# Tuning a nanobody against a Catonella glutaredoxin domain

The target was a glutaredoxin domain-containing protein from Catonella, and the sequence used may be just one domain of it. The binding site was a largely helical surface, with neighboring loops, that mixed hydrophobic and charged side chains.

Target sequence: MITIYGSAMCPDCQNCKYNFDKYGVEYKFLDVHTNLQYLKEFLYHRDTNPVFDRLKKVYDICYPACIDEDGTVFTDWETYLRNKGLEPVYLA

Starting nanobody (VHH) sequence: QVQLQESGGGLVQAGGSLRLSCAASGSIDFIYYMGWYRQAPGKEREFVAGISYEGNTTYADSVKGRFTISRDNDTVYLQMNSLKPEDTAVYYCAARLSSYSSYHPPKMYWGQGTQVTVSS

Here is the predicted structure of the unmutated complex.
């Protein structure tokens, strides 16, 4: 089960959830705008993991932040799916 | 506005090579992903190759070892070697990017497509 920090207002999070639902990837979505503890946990990952470094330089919020069961942190959910042979589908 | 412009398509004999280019232009803030897709008559559009902003490349099994994707800034290339008649299709460039013209977060943009025809 993947833990996802993000926002229900974020289109990239909406696309990520849509694709994980479509392809049967089990996840838990934590909306950081509804819970300050979720926000603190998100910021911990954003501030300590180098996967976010290039995105922070362009002022990206870095949603979604995805944490796999083994503790692997990623935000490029599209590459995660493509590495499994699954092509992302984008909402309009 | 943002536009994707493909070039480099054409007619080539089997075993030949082509190099496709796609330039993204307009009010671009950041390009997260660029890729190539293709659609043959009567078939669904299929993934060919993609490259992330960190340089990670992904290829469809049918083109591995023959096609190479590369990116230079806002331009993506597809080097197609050892072409086969079954590679005949319209090739579309796609990019997931954000625009600083203020009206949307990152989304997929598509080019108009370029025809590749491989004769036997």
């Amino acid at each position: 089960m993947i833990t996802i920090y993000g926002s229900a207002m974020c289109p990239d999070c909406q696309n990520c959830k849509y694709n994980f639902d479509k392809y049967g990837v089990e996840y838990k979505f934590l909306d950081v705008h509804t819970n300050l503890q979720y926000l603190k946990e998100f910021l911990y990952h954003r501030d300590t993991n180098p996967v976010f470094d290039r995105l922070k330089k362009v002022y990206d919020i870095c949603y979604p932040a995805c944490i796999d069961e083994d503790g692997t942190v990623f935000t490029d959910w599209e590459t995660y799916l493509r590495n499994k042979g699954l092509e992302p589908v984008y909402l309009a | 506005q943002v536009q994707l412009q493909e070039s480099g398509g054409g007619l080539v004999q089997a075993g030949g090579s082509l190099r496709l280019s796609c330039a993204a232009s307009g009010s671009i803030d950041f390009i997260y992903y660029m890729g190539w897709y293709r659609q043959a008559p009567g078939k669904e559009r299929e993934f060919v190759a993609g490259i992330s902003y960190e340089g990670n490349t992904t290829y469809a099994d049918s083109v591995k070892g023959r096609f190479t994707i590369s990116r230079d800034n806002d331009t993506v290339y597809l080097q197609m070697n050892s072409l086969k008649p079954e590679d005949t299709a319209v090739y579309y460039c796609a990019a997931r990017l954000s625009s600083y013209s203020s009206y949307h977060p990152p989304k997929m943009y598509w080019g108009q497509g370029t025809q590749v025809t491989v004769s036997s």

All the structures and outcomes here came from model predictions, and none from experiment. Residues are numbered sequentially along each chain, not by an antibody scheme.

At the start, the nanobody's CDR1 and CDR2 covered a target patch formed by Arg54, Leu55, Val58 and Asp60. Its Tyr33, Thr58 and framework residues Tyr37 and Phe47 gathered around the target's Arg82, while CDR3 reached the target's Pro11, Glu78 and Tyr90. At each step a script mutated the parent, meaning the best design so far, and the variant was compared with that parent.

## 1. N56R

The binder's Asn56, in CDR2, had no stable contact with the target. As I read the prediction, N56R was about neutral for binding, and the parent was kept.

The arginine formed a salt bridge with the target's Asp76 and lay against Thr79. The pose shifted, adding contacts that included a hydrogen bond from the binder's Tyr53 to the target's Thr75. These brought no net benefit, perhaps because ordering and desolvating an arginine cost about as much as they returned.

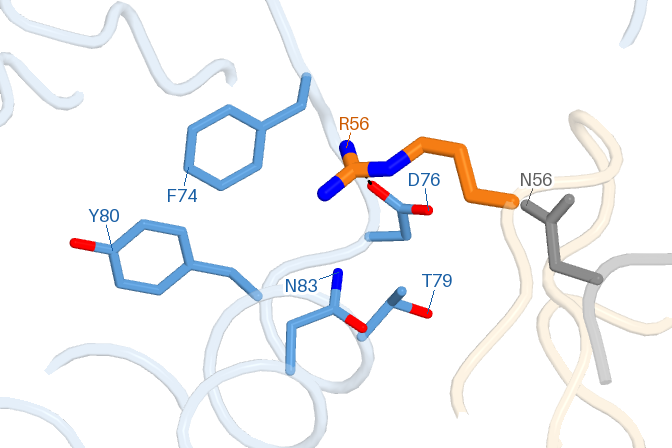
N56R near the target's Asp76 and Thr79, with the old side chain in gray, the new one in orange and target residues in blue. These views use one predicted model apiece and draw its polar contacts as dashes; the description keeps to bonds found in a majority of the models.

## 2. Y53K

The binder's Tyr53, in CDR2, rested on the target's Arg54 and Leu55 and hydrogen-bonded to Arg54 through its own backbone. As a result of Y53K, predicted affinity was lost, so the parent stayed.

The variant could not be placed reliably on the target. Lysine probably made a poor substitute for the flat ring over Leu55, and it would also have brought a positive charge close to Arg54.

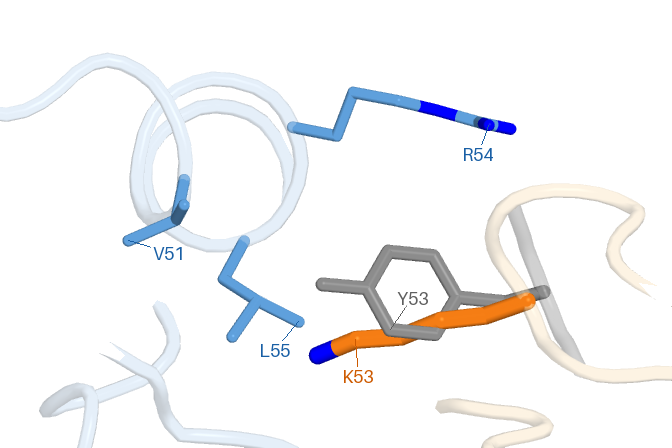
Y53K overlaid on the parent's pose, beside the target's Val51, Arg54 and Leu55.

## 3. Y33A

In CDR1, the binder's Tyr33 both lay against the target's Arg82 and hydrogen-bonded to it. Modelled binding after Y33A was weaker, and the mutation was dropped.

No dependable pose emerged. Aromatic rings are good partners for arginine, but alanine removed the ring and hydroxyl together, so this step could not say which mattered.

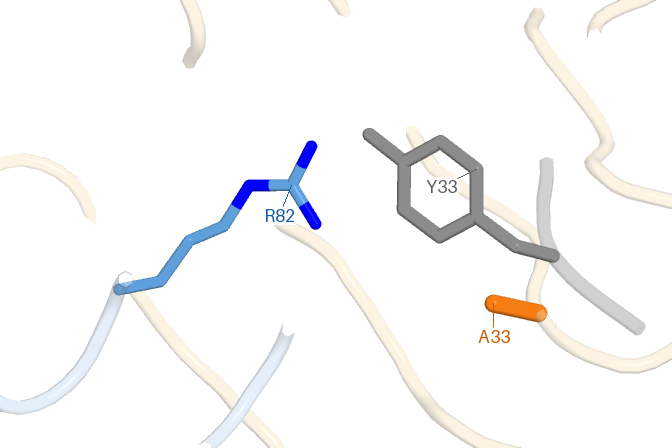
Y33A next to the target's Arg82.

## 4. Y53F

This mutation took only the hydroxyl from the binder's Tyr53, whose ring lay over the target's Arg54 and Leu55. With Y53F, the predicted interaction was essentially undisturbed, and the parent remained in place.

Phenylalanine kept the backbone hydrogen bond to Arg54 and the packing on Leu55, although it no longer packed against Arg54. Taken with the lysine result, this suggested that the ring was the useful part and the hydroxyl dispensable.

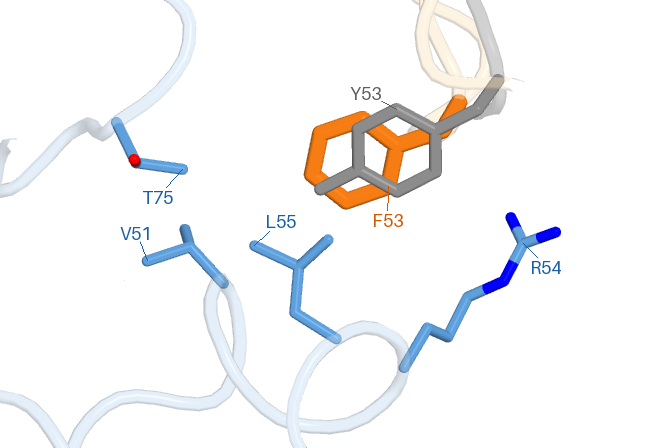
Y53F among the target's Val51, Arg54, Leu55 and Thr75.

## 5. Y33A/S98V

The binder's Tyr33, partner of the target's Arg82, again became alanine, while Ser98 in CDR3, which had no persistent target contact, became valine. With both mutations present, the binder's hold was expected to loosen, and neither was kept.

The pose was again uncertain. Y33A alone had given a similar result, so valine evidently did not rescue it, but its own effect could not be separated out.

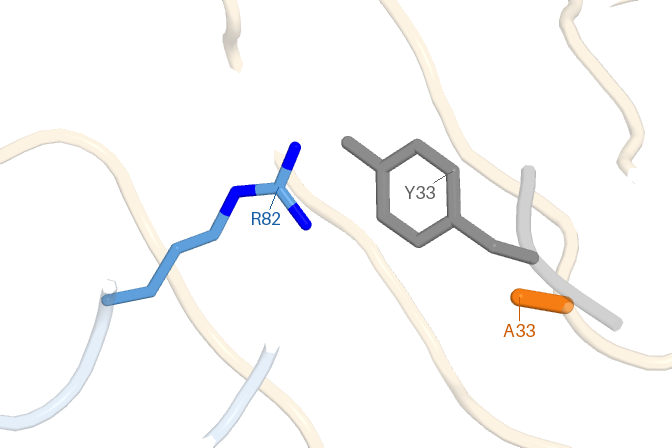
The Y33A mutation of the Y33A/S98V pair, with the target's Arg82.

## 6. Y53E

Here glutamate replaced the binder's Tyr53 on the target's Arg54 and Leu55. What Y53E did to predicted binding was weaken it greatly, and the parent stood.

One might have expected a salt bridge to Arg54, but no reliable pose was found. With both charges disfavored and phenylalanine tolerated, the simplest inference was that this position needed a nonpolar face against Leu55.

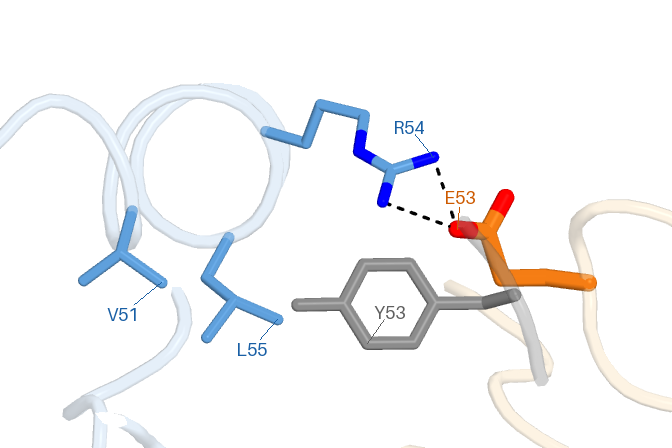
Y53E beside the target's Val51, Arg54 and Leu55.

## 7. S52K

The binder's Ser52, in CDR2, only grazed the target's Asp76 and Thr79. To judge from the model, S52K was a loss for binding, and it was set aside.

The nearby Asp76 and Glu78 of the target looked like natural partners for lysine, yet the complex could not be modelled with confidence. There may simply have been too little room for a long side chain.

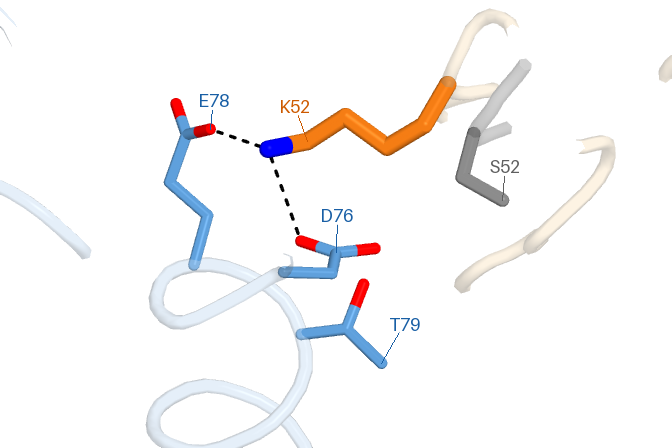
S52K near the target's Asp76, Glu78 and Thr79.

## 8. Y32L/E54P

The binder's Tyr32, in CDR1, contacted the target's Leu55 and Asp60 and hydrogen-bonded to the latter. Its Glu54, in CDR2, just brushed the target's Val51 and Arg54. As a result of Y32L/E54P, much predicted affinity was lost, and the parent was retained.

The variant had no trustworthy pose. Leucine gave up the ring and its hydrogen bond, while proline may have distorted CDR2 right beside the binder's Tyr53. Either or both could have been responsible.

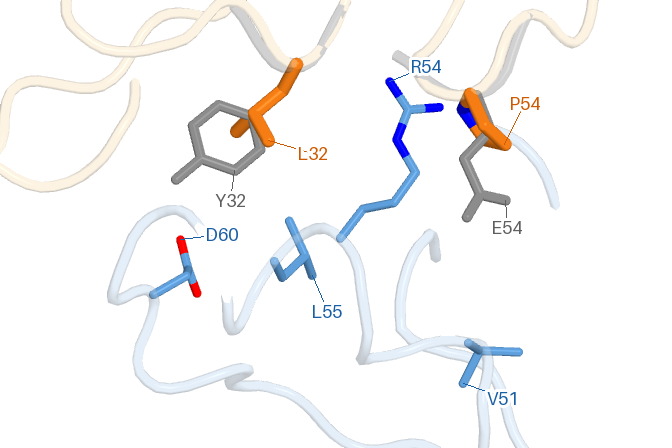
Y32L/E54P overlaid on the parent's pose, with the target's Val51, Arg54, Leu55 and Asp60.

## 9. S98L

The binder's Ser98, which made no lasting contact with the target, was now changed on its own to leucine. Computed binding after S98L was much stronger, and this variant became the parent.

Leu98 settled against the target's Asp60, near Leu55 and Val58, and the pose shifted. The binder's Tyr32 lost its hydrogen bond to Asp60 but gained packing on the target's Asp76. The binder's Glu54 met the target's Val51, and its Pro106 met the target's Pro11. Leucine probably filled space at the edge of the hydrophobic patch, though the reseating of the whole nanobody may have mattered as much.

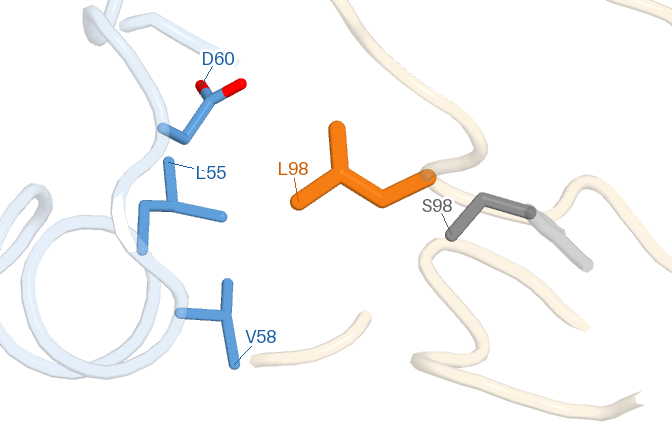
S98L by the target's Leu55, Val58 and Asp60, with the earlier binder overlaid on the variant's pose.

## 10. T58A

In the new parent, the binder's Thr58 in CDR2 leaned on the target's Arg82 and hydrogen-bonded to Asn83. Due to T58A, the modelled interaction was severely undermined, so threonine stayed.

Alanine still touched both residues but lacked the hydrogen bond. Farther away, the binder's Pro106 lost contact with the target's Asn15 and Tyr90. New hydrogen bonds from the binder's Tyr32 and Ser52 to the target's Thr75 and Asp76, respectively, did not compensate. Thr58 may therefore have helped set the angle of the whole nanobody.

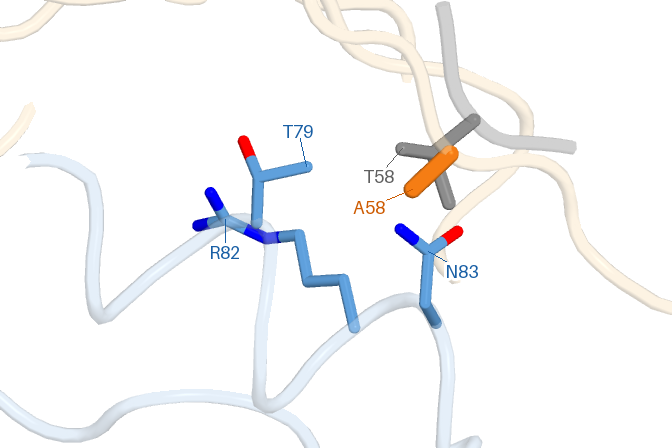
T58A against the target's Thr79, Arg82 and Asn83.

## 11. F30R

The binder's Phe30, in CDR1, sat on the target's Leu55 and Val58. With F30R present, the binder's hold was predicted to loosen sharply, and the mutation was discarded.

No convincing pose was obtained. Arginine would have put a charge on a hydrophobic surface, and close to the target's own Arg54, which plausibly compounded the loss of the ring.

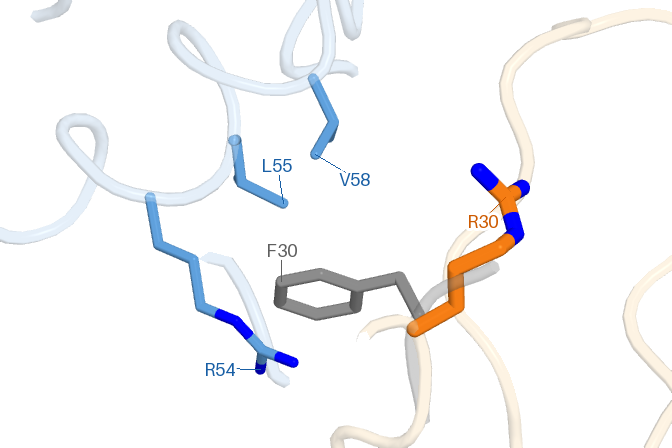
F30R facing the target's Arg54, Leu55 and Val58.

## 12. N56R

This mutation was tried again, now in the Leu98 parent, where the binder's Asn56 lightly touched the target's Thr79. What N56R did to computed binding this time was weaken it greatly, and the parent was kept.

Arginine lay on Thr79, and the binder's Tyr53 gained contact with the target's Thr75, but the salt bridge to Asp76 from step 1 was absent. That may have left the charge uncompensated, although the contacts did not really explain so large a drop. A mutation that was neutral in one parent was not safe in another.

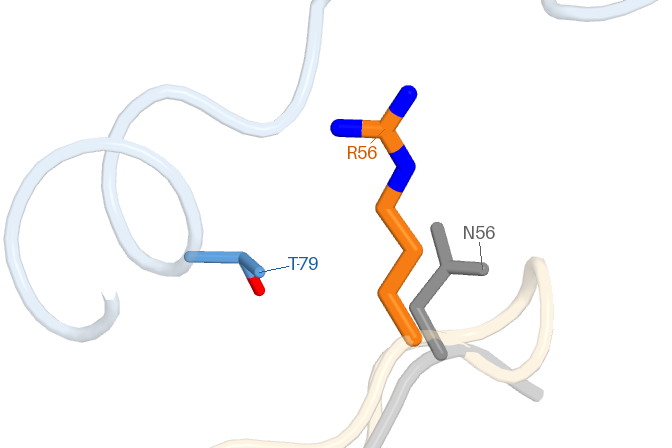
N56R next to the target's Thr79.

## 13. P106L

The binder's Pro106, in CDR3, nestled among the target's Pro11, Asp12, Asn15 and Tyr90. On my reading of the model, P106L was a gain for binding, and it was carried forward with S98L.

Leucine touched the same residues, so new partners were not the explanation. Its longer side chain probably filled the hollow between them more completely, and removing proline may also have let the loop relax.

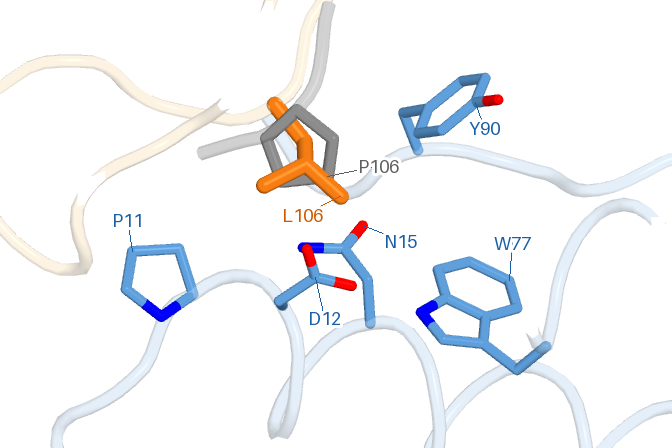
P106L among the target's Pro11, Asp12, Asn15, Trp77 and Tyr90.

## 14. L106V

The binder's new Leu106, lying against the target's Pro11, Asp12, Asn15 and Tyr90, was shortened to valine. As a result of L106V, predicted affinity fell, and leucine was retained.

Once more the contact partners were unchanged. Since leucine outdid both proline and valine, reach and shape seemed to matter here beyond hydrophobicity alone.

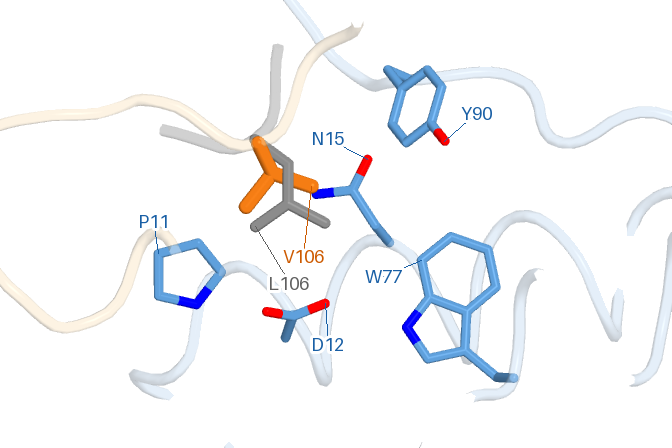
L106V among the target's Pro11, Asp12, Asn15, Trp77 and Tyr90.

## 15. Y33F/Y100T

The binder's Tyr33 lay against and hydrogen-bonded to the target's Arg82, while Tyr100 in CDR3 only skimmed the target's Val58 and Asp60. Predicted binding after Y33F/Y100T was stronger, and both mutations passed into the parent.

Phe33 stayed against Arg82 without the hydrogen bond, and Thr100 had just a glancing contact with Asp60. Neither mutation was tested alone, and the contacts did not explain the gain. Set beside Y33A, however, the result suggested that position 33 needed its ring more than its hydroxyl.

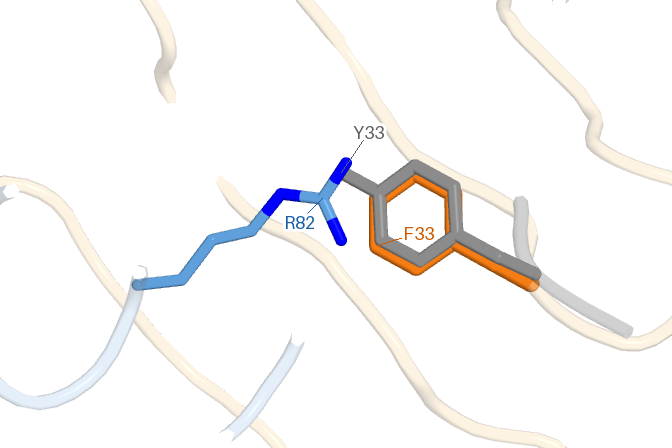
The Y33F mutation of the Y33F/Y100T pair, with the target's Arg82.

## 16. F30L

By now the binder's Phe30 covered the target's Arg54, Leu55 and Val58. Due to F30L, the computed interaction was badly undermined, and phenylalanine stayed.

Leucine made no stable target contact, and the binder's Leu98 came away from the target's Asp60. The binder's Arg71 also ended up near the target's like-charged Arg54. Its Tyr32 gained hydrogen bonds to the target's Thr75 and the Asp76 backbone, but these did not offset the losses. With both arginine and leucine strongly disfavored, the breadth of the aromatic ring seemed to be what this patch required.

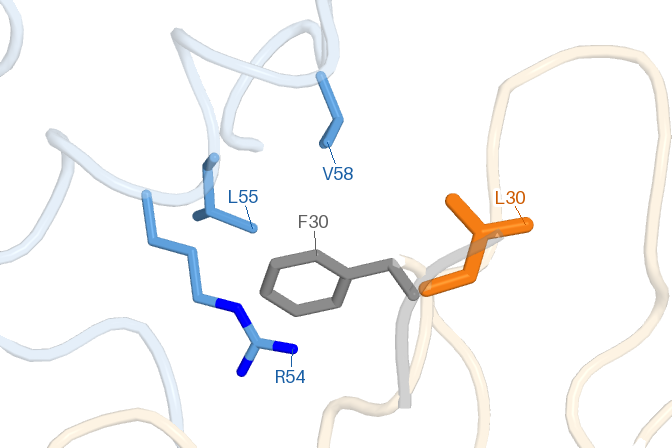
F30L near the target's Arg54, Leu55 and Val58.

## 17. S52Y

The binder's Ser52, still in marginal contact with the target's Asp76 and Thr79, became tyrosine. With S52Y present, the binder's hold was expected to loosen drastically, and the parent was unchanged.

The model found no reliable pose. Lysine and tyrosine differ in chemistry but are both much larger than serine, so crowding was the likeliest common cause. A lightly touching residue did not necessarily have room to grow.

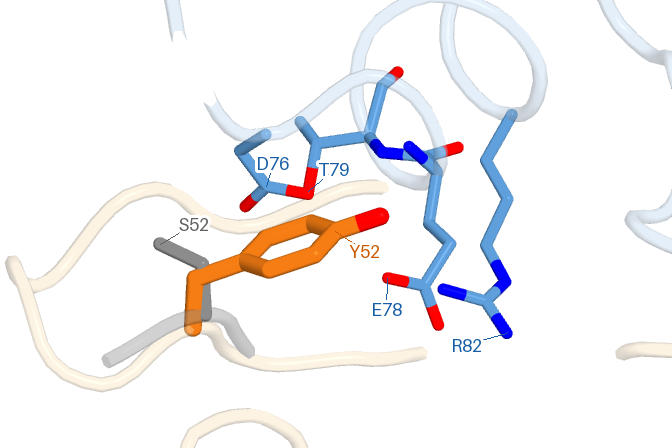
S52Y overlaid on the parent's pose, near the target's Asp76, Glu78, Thr79 and Arg82.

## What this target wants from a binder

The best design was the one from step 15, carrying Y33F/S98L/Y100T/P106L. Its interface was modelled with confidence, and its predicted binding was far better than that of the starting nanobody.

Final sequence: QVQLQESGGGLVQAGGSLRLSCAASGSIDFIYFMGWYRQAPGKEREFVAGISYEGNTTYADSVKGRFTISRDNDTVYLQMNSLKPEDTAVYYCAARLLSTSSYHPLKMYWGQGTQVTVSS

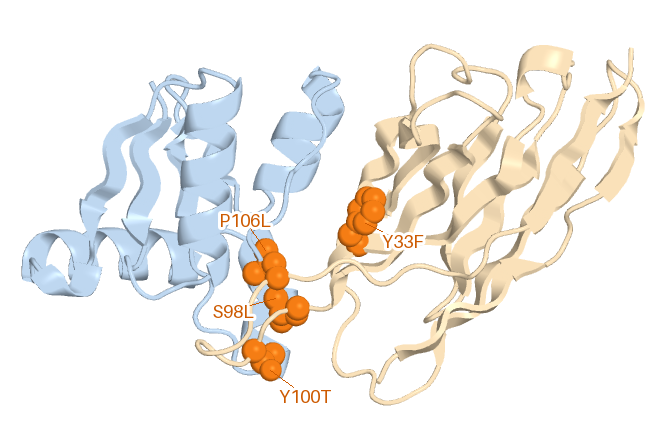
The final complex, with the target in pale blue, the binder in pale orange and side chains that differ from the start as orange spheres.

The predictions favored aromatic cover for the target's Arg54, Leu55 and Val58, with phenylalanine at binder position 30 and tyrosine or phenylalanine at 53. Leucine at 98 extended that cover across the target's Leu55 and Asp60. Around the target's Arg82, they favored a ring at binder position 33 and threonine at 58, hydrogen-bonded to the target's Asn83. In the hollow formed by the target's Pro11, Asp12, Asn15 and Tyr90, leucine at binder position 106 was preferred to proline or valine.

Other modelled contacts were never tested individually. The binder's Arg96 formed salt bridges with the target's Asp12 and Glu78, and its Tyr37 hydrogen-bonded to the target's Arg82 and Glu87. Its Tyr32, Phe47 and Met108 added packing.

The predictions argued against charges at binder positions 30 and 53, loss of the ring at 30 or 33, alanine at 58, bulk at 52 and, with Leu98 present, arginine at 56. Overall, they favored well-fitted nonpolar side chains, and placing a charge near an opposite one on the target brought no predicted gain.